# Mutational refinement of a minibinder against a SAM-dependent methyltransferase

The target was a SAM-dependent methyltransferase, a type of enzyme that transfers methyl groups from S-adenosylmethionine. The binder was a 69-residue miniprotein modelled with three helices and a serine-rich loop between the second and third.

Target sequence: MQASRKQSWSADTYDTHARFVSDLAGAVLDWLAVQEGEQVLDLGCGDGALTTELVKAGAQVTGVDASKDLLTAARKRELDVHLMDGEALEFSNRFDAVFSNAALHWMTNPQKVIAGVHKALKPGGRFVGEFGGHGNVAAIVTAMRAVAERRGGDMALAGPWFFPSPAVYADMLEAGGFAVKRIGLFPRPTPLKTGMKEWLKLFRKPFFEQFSDQSDAVLNEVEALLAPSLKDATGAWSADYVRLRFEAIKQ

Starting binder sequence: DDRERELREIFKGFNLEELLDLAEDFEAMFGSASSSSSSSSSSSSDREWARAMRKVLKEFLKEIEEKKR

Folding the sequences together gives this model.
């Protein structure tokens, strides 16, 4: 009765969450194509959920993340993980591949990251990753910027991330000593199960706080601007996510 | 910290399905494995808010998971 459907609400919901996390990484894991016995760095490994999949595939995985709290969870999974800033990697000529999923858009000095990865790789090693790319949440950020402009707010709070185009990121990789094997943008419109208002209110709180007692009015205005683009005829909301996926070879 | 306290207060009103839905939305937007490096950007408040939310979400999901039996 451990999988009993009387508790199926939480068990079924939990299973759906696990599949969602796995499905998000499927295509970039296919691009990595890790082989048994390969030495792999998981750059921005977080709590190690995806790191575990690399180990199951037979890789010898080292994970790094800048968050002590996330690594505590990764260590409970018995993973080989280390506290390390992705902009100050401490490896040289160690890995067959460096893998990064959903982490690079937080690392605001991409040239330092690329240089550290290049040094960490063996000759002919590969850098494979996926993160937010150009156009990621573009409608949402544009609506937030437009409302901030009209209301005298700080538009920069609408979109603080590194979301490069393939052309821009390929140039950075090449300048860092890589040959780009493949790179592209992959739209990933995603249903917002909590709805657009809750998504905005929770995930973009620093933007809305600048408006003090007007925050609810600003929130409603942003949502109204988004409805023609992100709300379908059934009333379902989606986020306009876009992923940049790449594979580059150390020359 | 004050962000974590606020988020804990907010999440007390969420049931398991709502928390799991929120966690899925969070991972889709911010990534489950991502971590901010040194703060050299103009948007440190967003990183700090996202970090706090990730921490609190994991606390609530862990607590619920521990109570399942």
């Amino acid at each position: 009765m451990q999988a009993s459907r009387k508790q199926s609400w939480s068990a079924d919901t939990y299973d759906t969450h696990a599949r969602f996390v796995s499905d998000l990484a499927g295509a970039v894991l296919d691009w990595l194509a890790v082989q048994e016995g390969e030495q792999v760095l998981d750059l921005g490994c977080g709590d190690g959920a995806l790191t575990t999949e690399l180990v199951k595939a037979g890789a010898q995985v080292t994970g790094v993340d800048a968050s002590k709290d996330l690594l505590t969870a990764a260590r409970k999974r018995e993973l080989d993980v280390h506290l390390m800033d992705g902009e100050a990697l401490e490896f040289s000529n160690r890995f067959d591949a460096v893998f990064s999923n959903a982490a690079l858009h937080w690392m605001t000095n991409p040239q330092k990251v690329i240089a550290g990865v290049h040094k960490a790789l063996k000759p002919g090693g590969r850098f494979v990753g996926e993160f937010g790319g150009h156009g990621n949440v573009a409608a949402i950020v544009t609506a937030m910027r437009a409302v901030a402009e009209r209301r005298g707010g700080d538009m920069a709070l609408a979109g603080p991330w590194f979301f490069p185009s393939p052309a821009v990121y390929a140039d950075m990789l090449e300048a860092g000593g890589f040959a780009v094997k493949r790179i592209g943008l992959f739209p990933r419109p995603t249903p917002l199960k909590t709805g657009m208002k809750e998504w905005l209110k929770l995930f973009r709180k620093p933007f809305f706080e600048q408006f003090s007692d007007q925050s609810d009015a600003v929130l409603n205005e942003v949502e109204a601007l988004l409805a023609p683009s992100l709300k379908d005829a059934t009333g379902a909301w989606s986020a306009d996510y876009v992923r940049l996926r790449f594979e580059a070879i150390k020359q | 910290d004050d962000r974590e306290r606020e988020l804990r207060e907010i999440f007390k009103g969420f049931n398991l399905e709502e928390l799991l839905d929120l966690a899925e939305d969070f991972e889709a937007m911010f990534g489950s494995a991502s971590s901010s490096s040194s703060s050299s950007s103009s948007s440190s408040s967003d990183r700090e808010w996202a970090r706090a939310m990730r921490k609190v979400l994991k606390e609530f999901l862990k607590e619920i998971e521990e109570k399942k039996r």

The site combined an aromatic surface (target Phe20, Trp106, Trp161, Trp199, Phe203 and Tyr241) with acidic loops around Asp47, Asp65 and Glu87 and basic residues such as Lys193, Arg204 and Lys205. All structures and binding outcomes described here were computed, with none measured experimentally. Each mutant was built on, and compared with, the best design so far.

## E17N/A28K

E17N/A28K was predicted to weaken binding greatly. In the binder's second helix, Asn17 lost the glutamate's contact with target Trp9. Lys28 kept the alanine's contact with target Tyr241 and backbone hydrogen bond to Arg243, but exchanged Phe20 for Leu24 and Thr190. Binder Asp46 also left target Pro160 and Pro206, hydrogen-bonding to Trp161. A long cation may be ill-suited to a largely nonpolar patch beside an arginine, although the mutations were not separated.

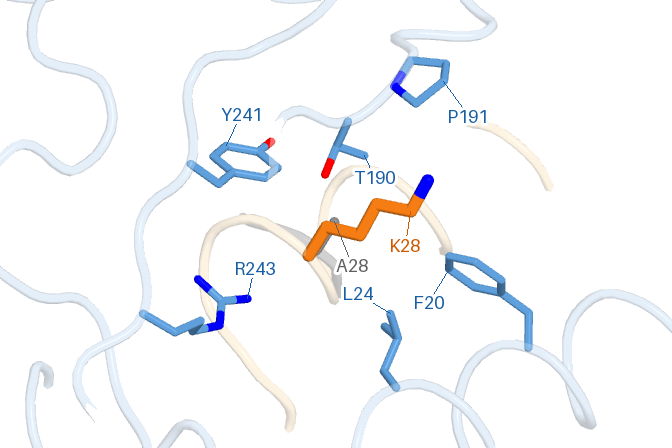
A28K near target Phe20, Leu24, Thr190, Tyr241 and Arg243, with the old side chain gray, the new one orange and target residues blue. These views use one predicted model apiece and draw its polar contacts as dashes; a bond that most other predictions lack is treated as absent in the text.

## S42P

With S42P, predicted affinity was essentially unchanged. Neither serine nor proline at this position, early in the binder's third helix, touched the target consistently. Proline is often tolerated near the start of a helix, which may explain the result.

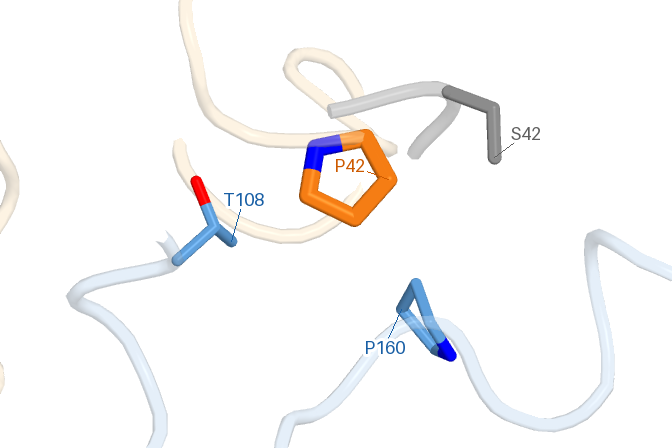
S42P beside target Thr108 and Pro160.

## E24Y

E24Y was a comparable predicted binder. Glu24, in the second helix, had contacted target His17 and Phe20, hydrogen-bonded to the His17 backbone and formed a salt bridge with Lys193. Tyrosine instead lay against target Arg5, Phe20 and Leu24, while binder Asp25 lost its hydrogen bond to target Thr194. New packing may have offset the lost polar contacts, or those contacts may have contributed little.

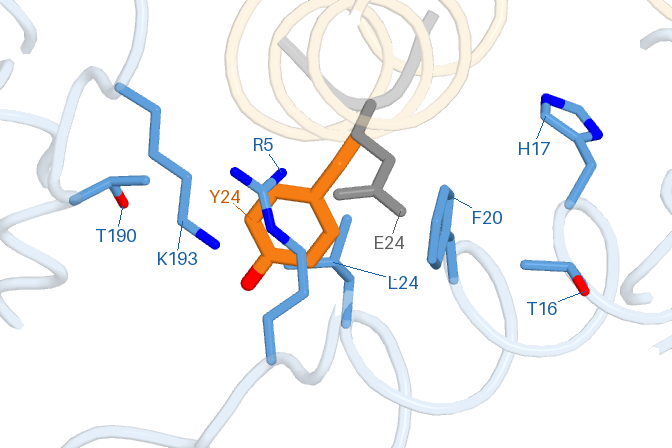
E24Y among target Arg5, His17, Phe20, Leu24 and Lys193.

## E17G/A28V

Predicted affinity held steady with E17G/A28V. Binder Gly17 gave up the contact with target Trp9, while Val28 retained the alanine's contacts and added target Leu24. A compact hydrophobic side chain apparently fitted here. Since the Trp9 contact could be lost without evident cost, Lys28 became the likelier cause of the E17N/A28K result.

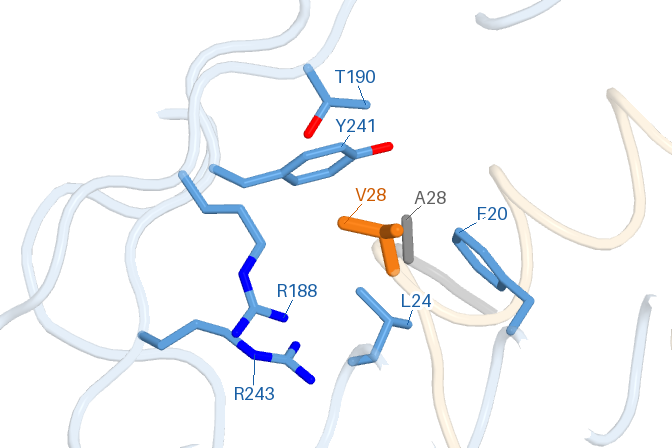
A28V with target Phe20, Leu24, Tyr241 and Arg243.

## L16E/E18D

L16E/E18D made no appreciable difference to predicted binding. Neither original residue, both early in the binder's second helix, had a persistent target contact. Glu16 only grazed target Thr13 and Asp18 stayed clear, so the added negative charge probably had little to act on.

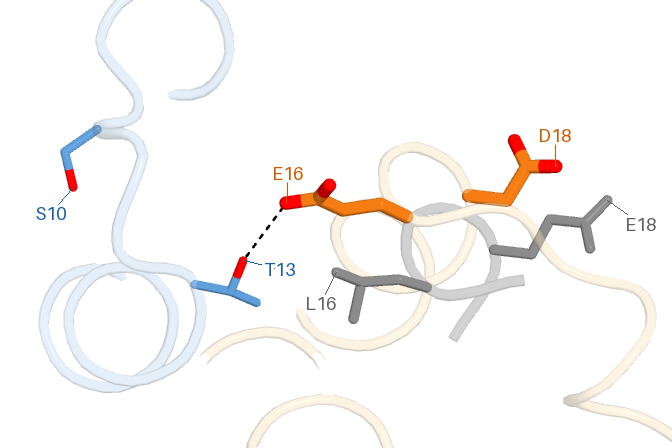
L16E/E18D near target Ser10 and Thr13.

## D25G/E65K

Predicted affinity fell with D25G/E65K. Binder Asp25 had hydrogen-bonded to target Thr194 and rested against Phe203, whereas glycine merely brushed Phe203 and Tyr241. In the third helix, Lys65 lost the glutamate's hydrogen bond to target Tyr14 and scarcely reached Ser10. The binder also shifted on the target. Glycine may have left a gap and loosened the second helix, but its effect could not be separated from the charge reversal.

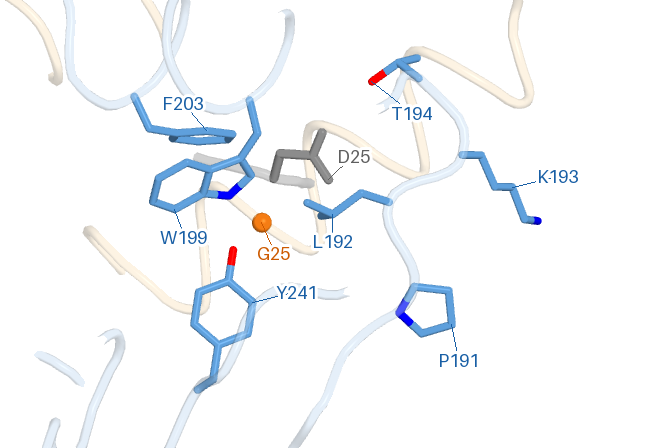
D25G beside target Thr194, Trp199, Phe203 and Tyr241.

## I10L/D46N

I10L/D46N was a poorer predicted binder. In the first helix, Leu10 contacted target Leu202 just as isoleucine had. In the third, Asp46 had formed a salt bridge with target Arg204 and lain against Pro160 and Pro206; asparagine instead hydrogen-bonded to the Leu157 backbone and touched Trp161. Loss of the charge pair was the more plausible cause, though D46N was not tested alone.

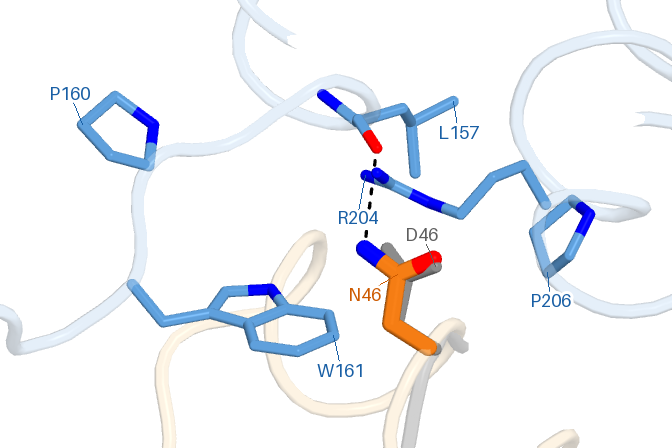
D46N with target Leu157, Pro160, Trp161, Arg204 and Pro206.

## S32N/I64K

S32N/I64K was predicted to strengthen binding and became the best design so far. Ser32, in the binder's loop, had only skimmed target Gly46 and Asp47. Asn32 hydrogen-bonded to the backbone of target Gly44 and lay against Gly46, while its own backbone bonded to Ala102 and Trp106. Binder Ser36 also gained a hydrogen bond to target Glu87.

An amide suits the exposed backbone of a glycine-rich loop, and position 64 had no lasting target contact before or after. Asn32 was therefore the likelier contributor, but both mutations were carried forward without being tested singly.

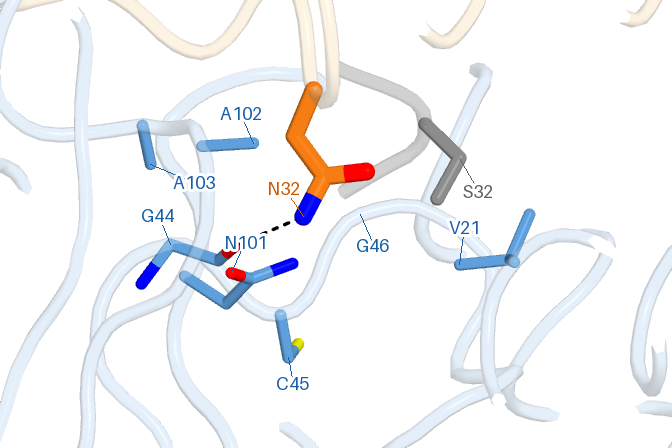
S32N near target Gly44, Gly46 and Ala102.

## E27L/S42F

Predicted affinity decreased with E27L/S42F. In the second helix, leucine kept Glu27's contacts with target Phe20 and Val21 and added Leu24, but lost the hydrogen bond to His17. Binder Phe42 settled against target Pro160, which serine had hardly touched. In the binder's loop, Asn32 and Ser36 lost their hydrogen bonds to target Gly44 and Glu87, respectively. The added hydrophobic contact apparently failed to compensate, though either mutation could have been responsible.

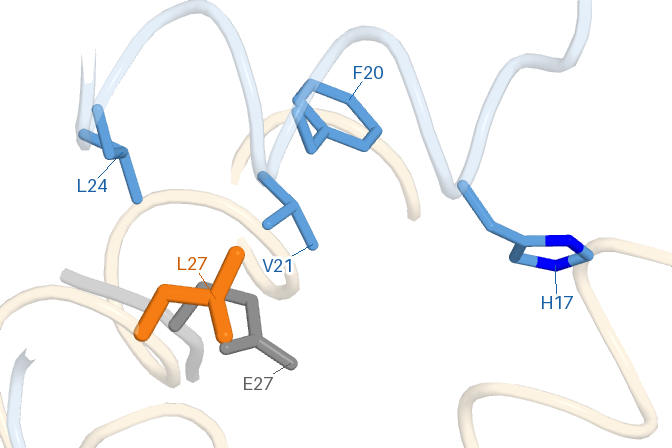
E27L against target His17, Phe20, Val21 and Leu24.

## S34W/S36N

S34W/S36N left predicted affinity about where it was. In the binder's loop, Ser34 had hydrogen-bonded to target Asp65, and Ser36 to Asp85 and Glu87. Trp34 instead rested on target Ala66 and Trp106, while Asn36 hydrogen-bonded to the Ala66 backbone. The new contacts seemed roughly to balance those surrendered.

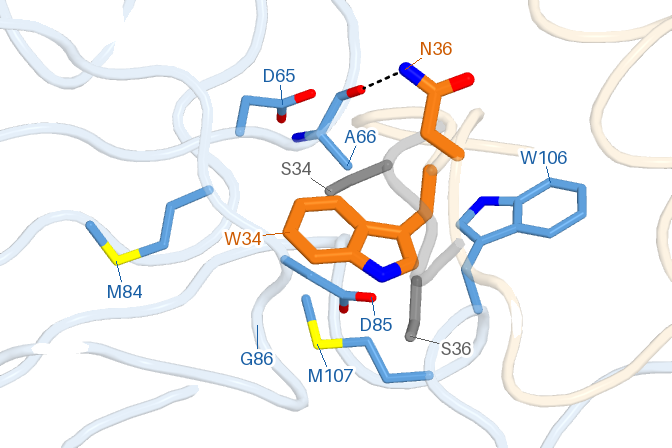
S34W/S36N among target Asp65, Ala66, Asp85 and Trp106.

## S34R

S34R was predicted to weaken binding. Arginine lost the serine's hydrogen bond to target Asp65 and lay against Ala66 and Met107, forming no salt bridge despite the nearby acids. Binder Ser36 again lost its bond to target Glu87. S34W/S36N had tolerated both losses and a bulky residue, so the difference may have been an unpaired charge on a nonpolar surface.

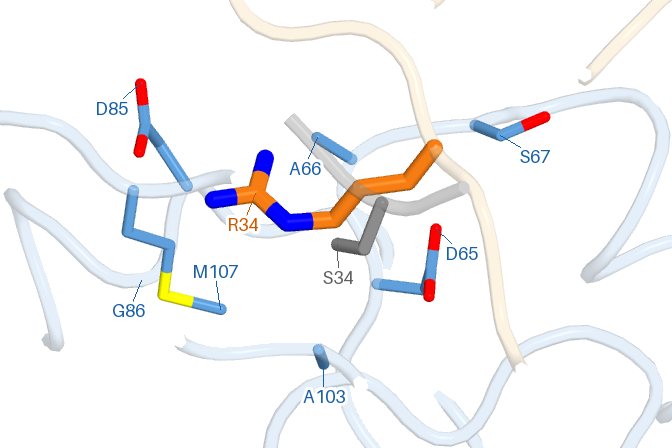
S34R with target Asp65, Ala66, Asp85 and Met107.

## D25H

Predicted affinity rose with D25H, which joined S32N/I64K in the best design so far. In this background, binder Asp25 had touched only target Phe203. Histidine nestled among target Thr190, Leu192, Trp199, Phe203 and Tyr241, and hydrogen-bonded to Tyr241 and the Pro191 backbone. The gain came despite binder Asp21 and Glu24 losing their salt bridges to target Lys193, although Asp21 now bonded to its backbone.

An imidazole ring can fill an aromatic pocket while satisfying its polar groups, which probably explained the gain. This also fitted the lower predicted affinity of the mutant carrying glycine here.

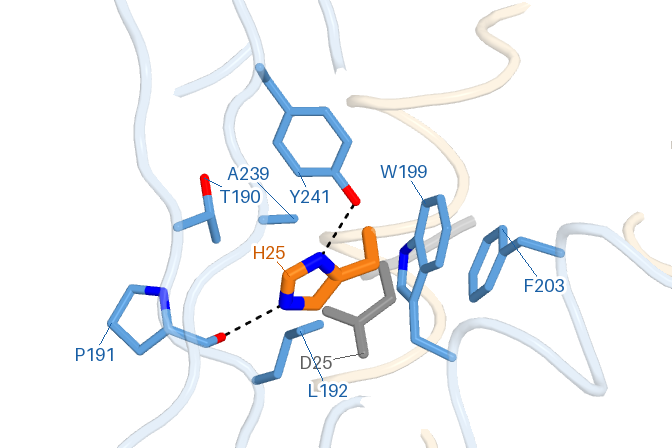
D25H among target Thr190, Pro191, Leu192, Trp199, Phe203 and Tyr241.

## S42P/K58F

For S42P/K58F, predicted affinity remained similar. In the binder's third helix, Pro42 lost the serine's contact with target Leu157 and only grazed Pro160. Phe58 exchanged the lysine's salt bridge with target Asp47 for contact with His17. Neither original contact appeared essential.

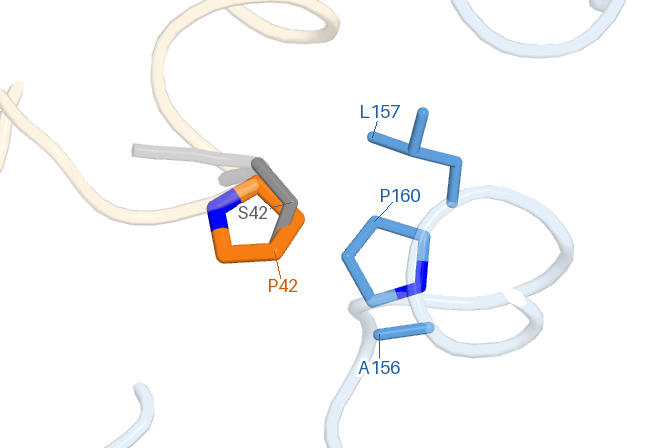
S42P near target Ala156, Leu157 and Pro160.

## S37R

S37R was predicted neither to strengthen nor to weaken binding appreciably. Ser37, in the binder's loop, had lightly touched target Asp85 and Glu87. Arginine lay against Asp85 and hydrogen-bonded to it through the binder backbone, but formed no salt bridge. Simply placing a cation near this acidic patch seemed insufficient.

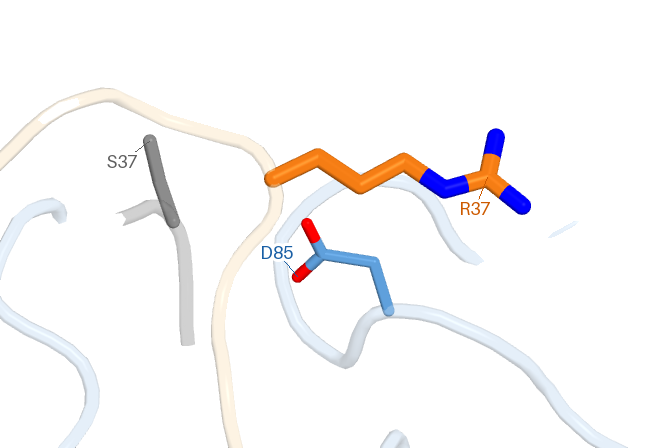
S37R beside target Asp85, with the previous binder superimposed on the new pose.

## K58F

On its own, K58F gave much the same predicted affinity. The salt bridge to target Asp47 was again replaced by contact with His17. Aromatic packing may have compensated, or the salt bridge may have been worth little, as is common for solvent-exposed pairs.

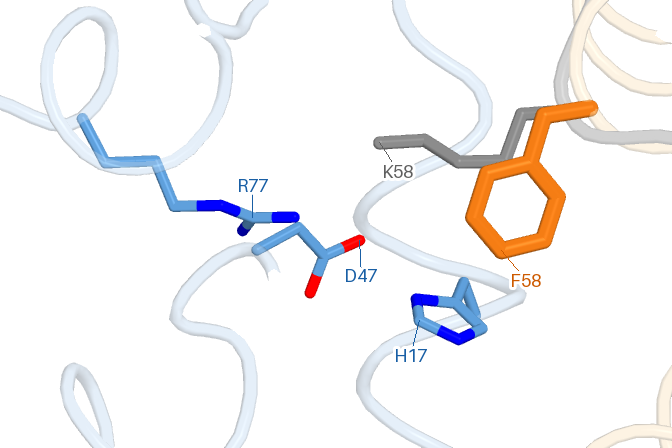
K58F with target His17, Asp47 and Arg77.

## E24N

E24N produced no clear change in predicted affinity. Binder Glu24 had already lost its salt bridge to target Lys193, and asparagine preserved its remaining contact with Phe20. Together with E24Y, this suggested that the position needed no negative charge.

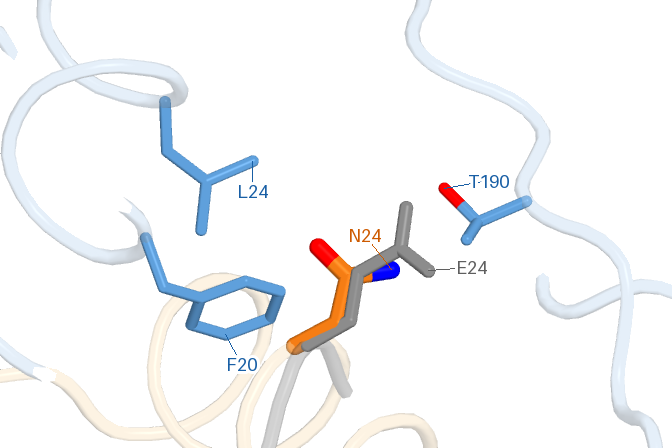
E24N near target Phe20, Leu24 and Thr190.

## The final design

The best design overall carried D25H/S32N/I64K. It was a far better predicted binder than the starting design, and its interface was modelled with confidence.

Final binder sequence: DDRERELREIFKGFNLEELLDLAEHFEAMFGNASSSSSSSSSSSSDREWARAMRKVLKEFLKEKEEKKR

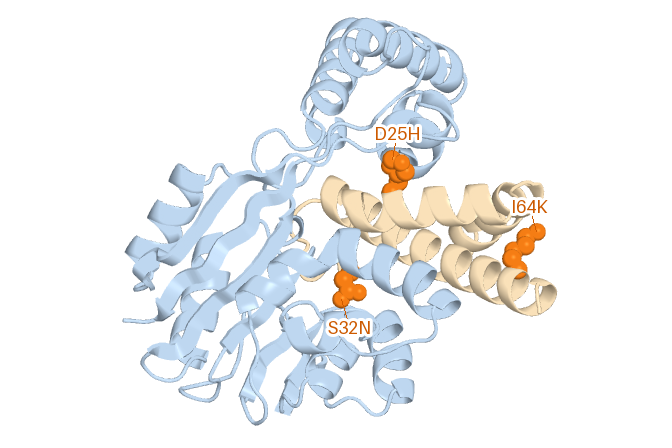
The final complex, with the target pale blue, the binder pale orange and the side chains that differ from the start shown as orange spheres.

## What the target wants from a binder

The predictions favored a hydrophobic core supported by precisely placed polar groups. Binder Phe26, Met29 and Phe30 covered the aromatic surface formed by target Trp106, Trp161, Trp199, Phe203 and Tyr241. Binder Ile10, Leu22, Trp49 and Met53 gathered around target Leu202. Large nonpolar side chains appeared appropriate at these positions, although only Ile10 was varied.

The clearest preference was for histidine at binder position 25, a ring able both to pack and to hydrogen-bond between target Pro191 and Tyr241. Evidence from double mutants also favored asparagine at 32 for the target's Gly44 backbone, aspartate at 46 opposite Arg204, and a small nonpolar residue at 28. Binder positions 24, 37 and 58 tolerated the substitutions tried, and 42 accepted proline.

The predictions argued against arginine at binder position 34 and, less certainly, against lysine at 28, glycine at 25, neutralizing Asp46, and the paired hydrophobic substitutions at 27 and 42. Overall, they favored side chains that filled a pocket and met its hydrogen-bonding groups over charge or bulk added without a matching partner.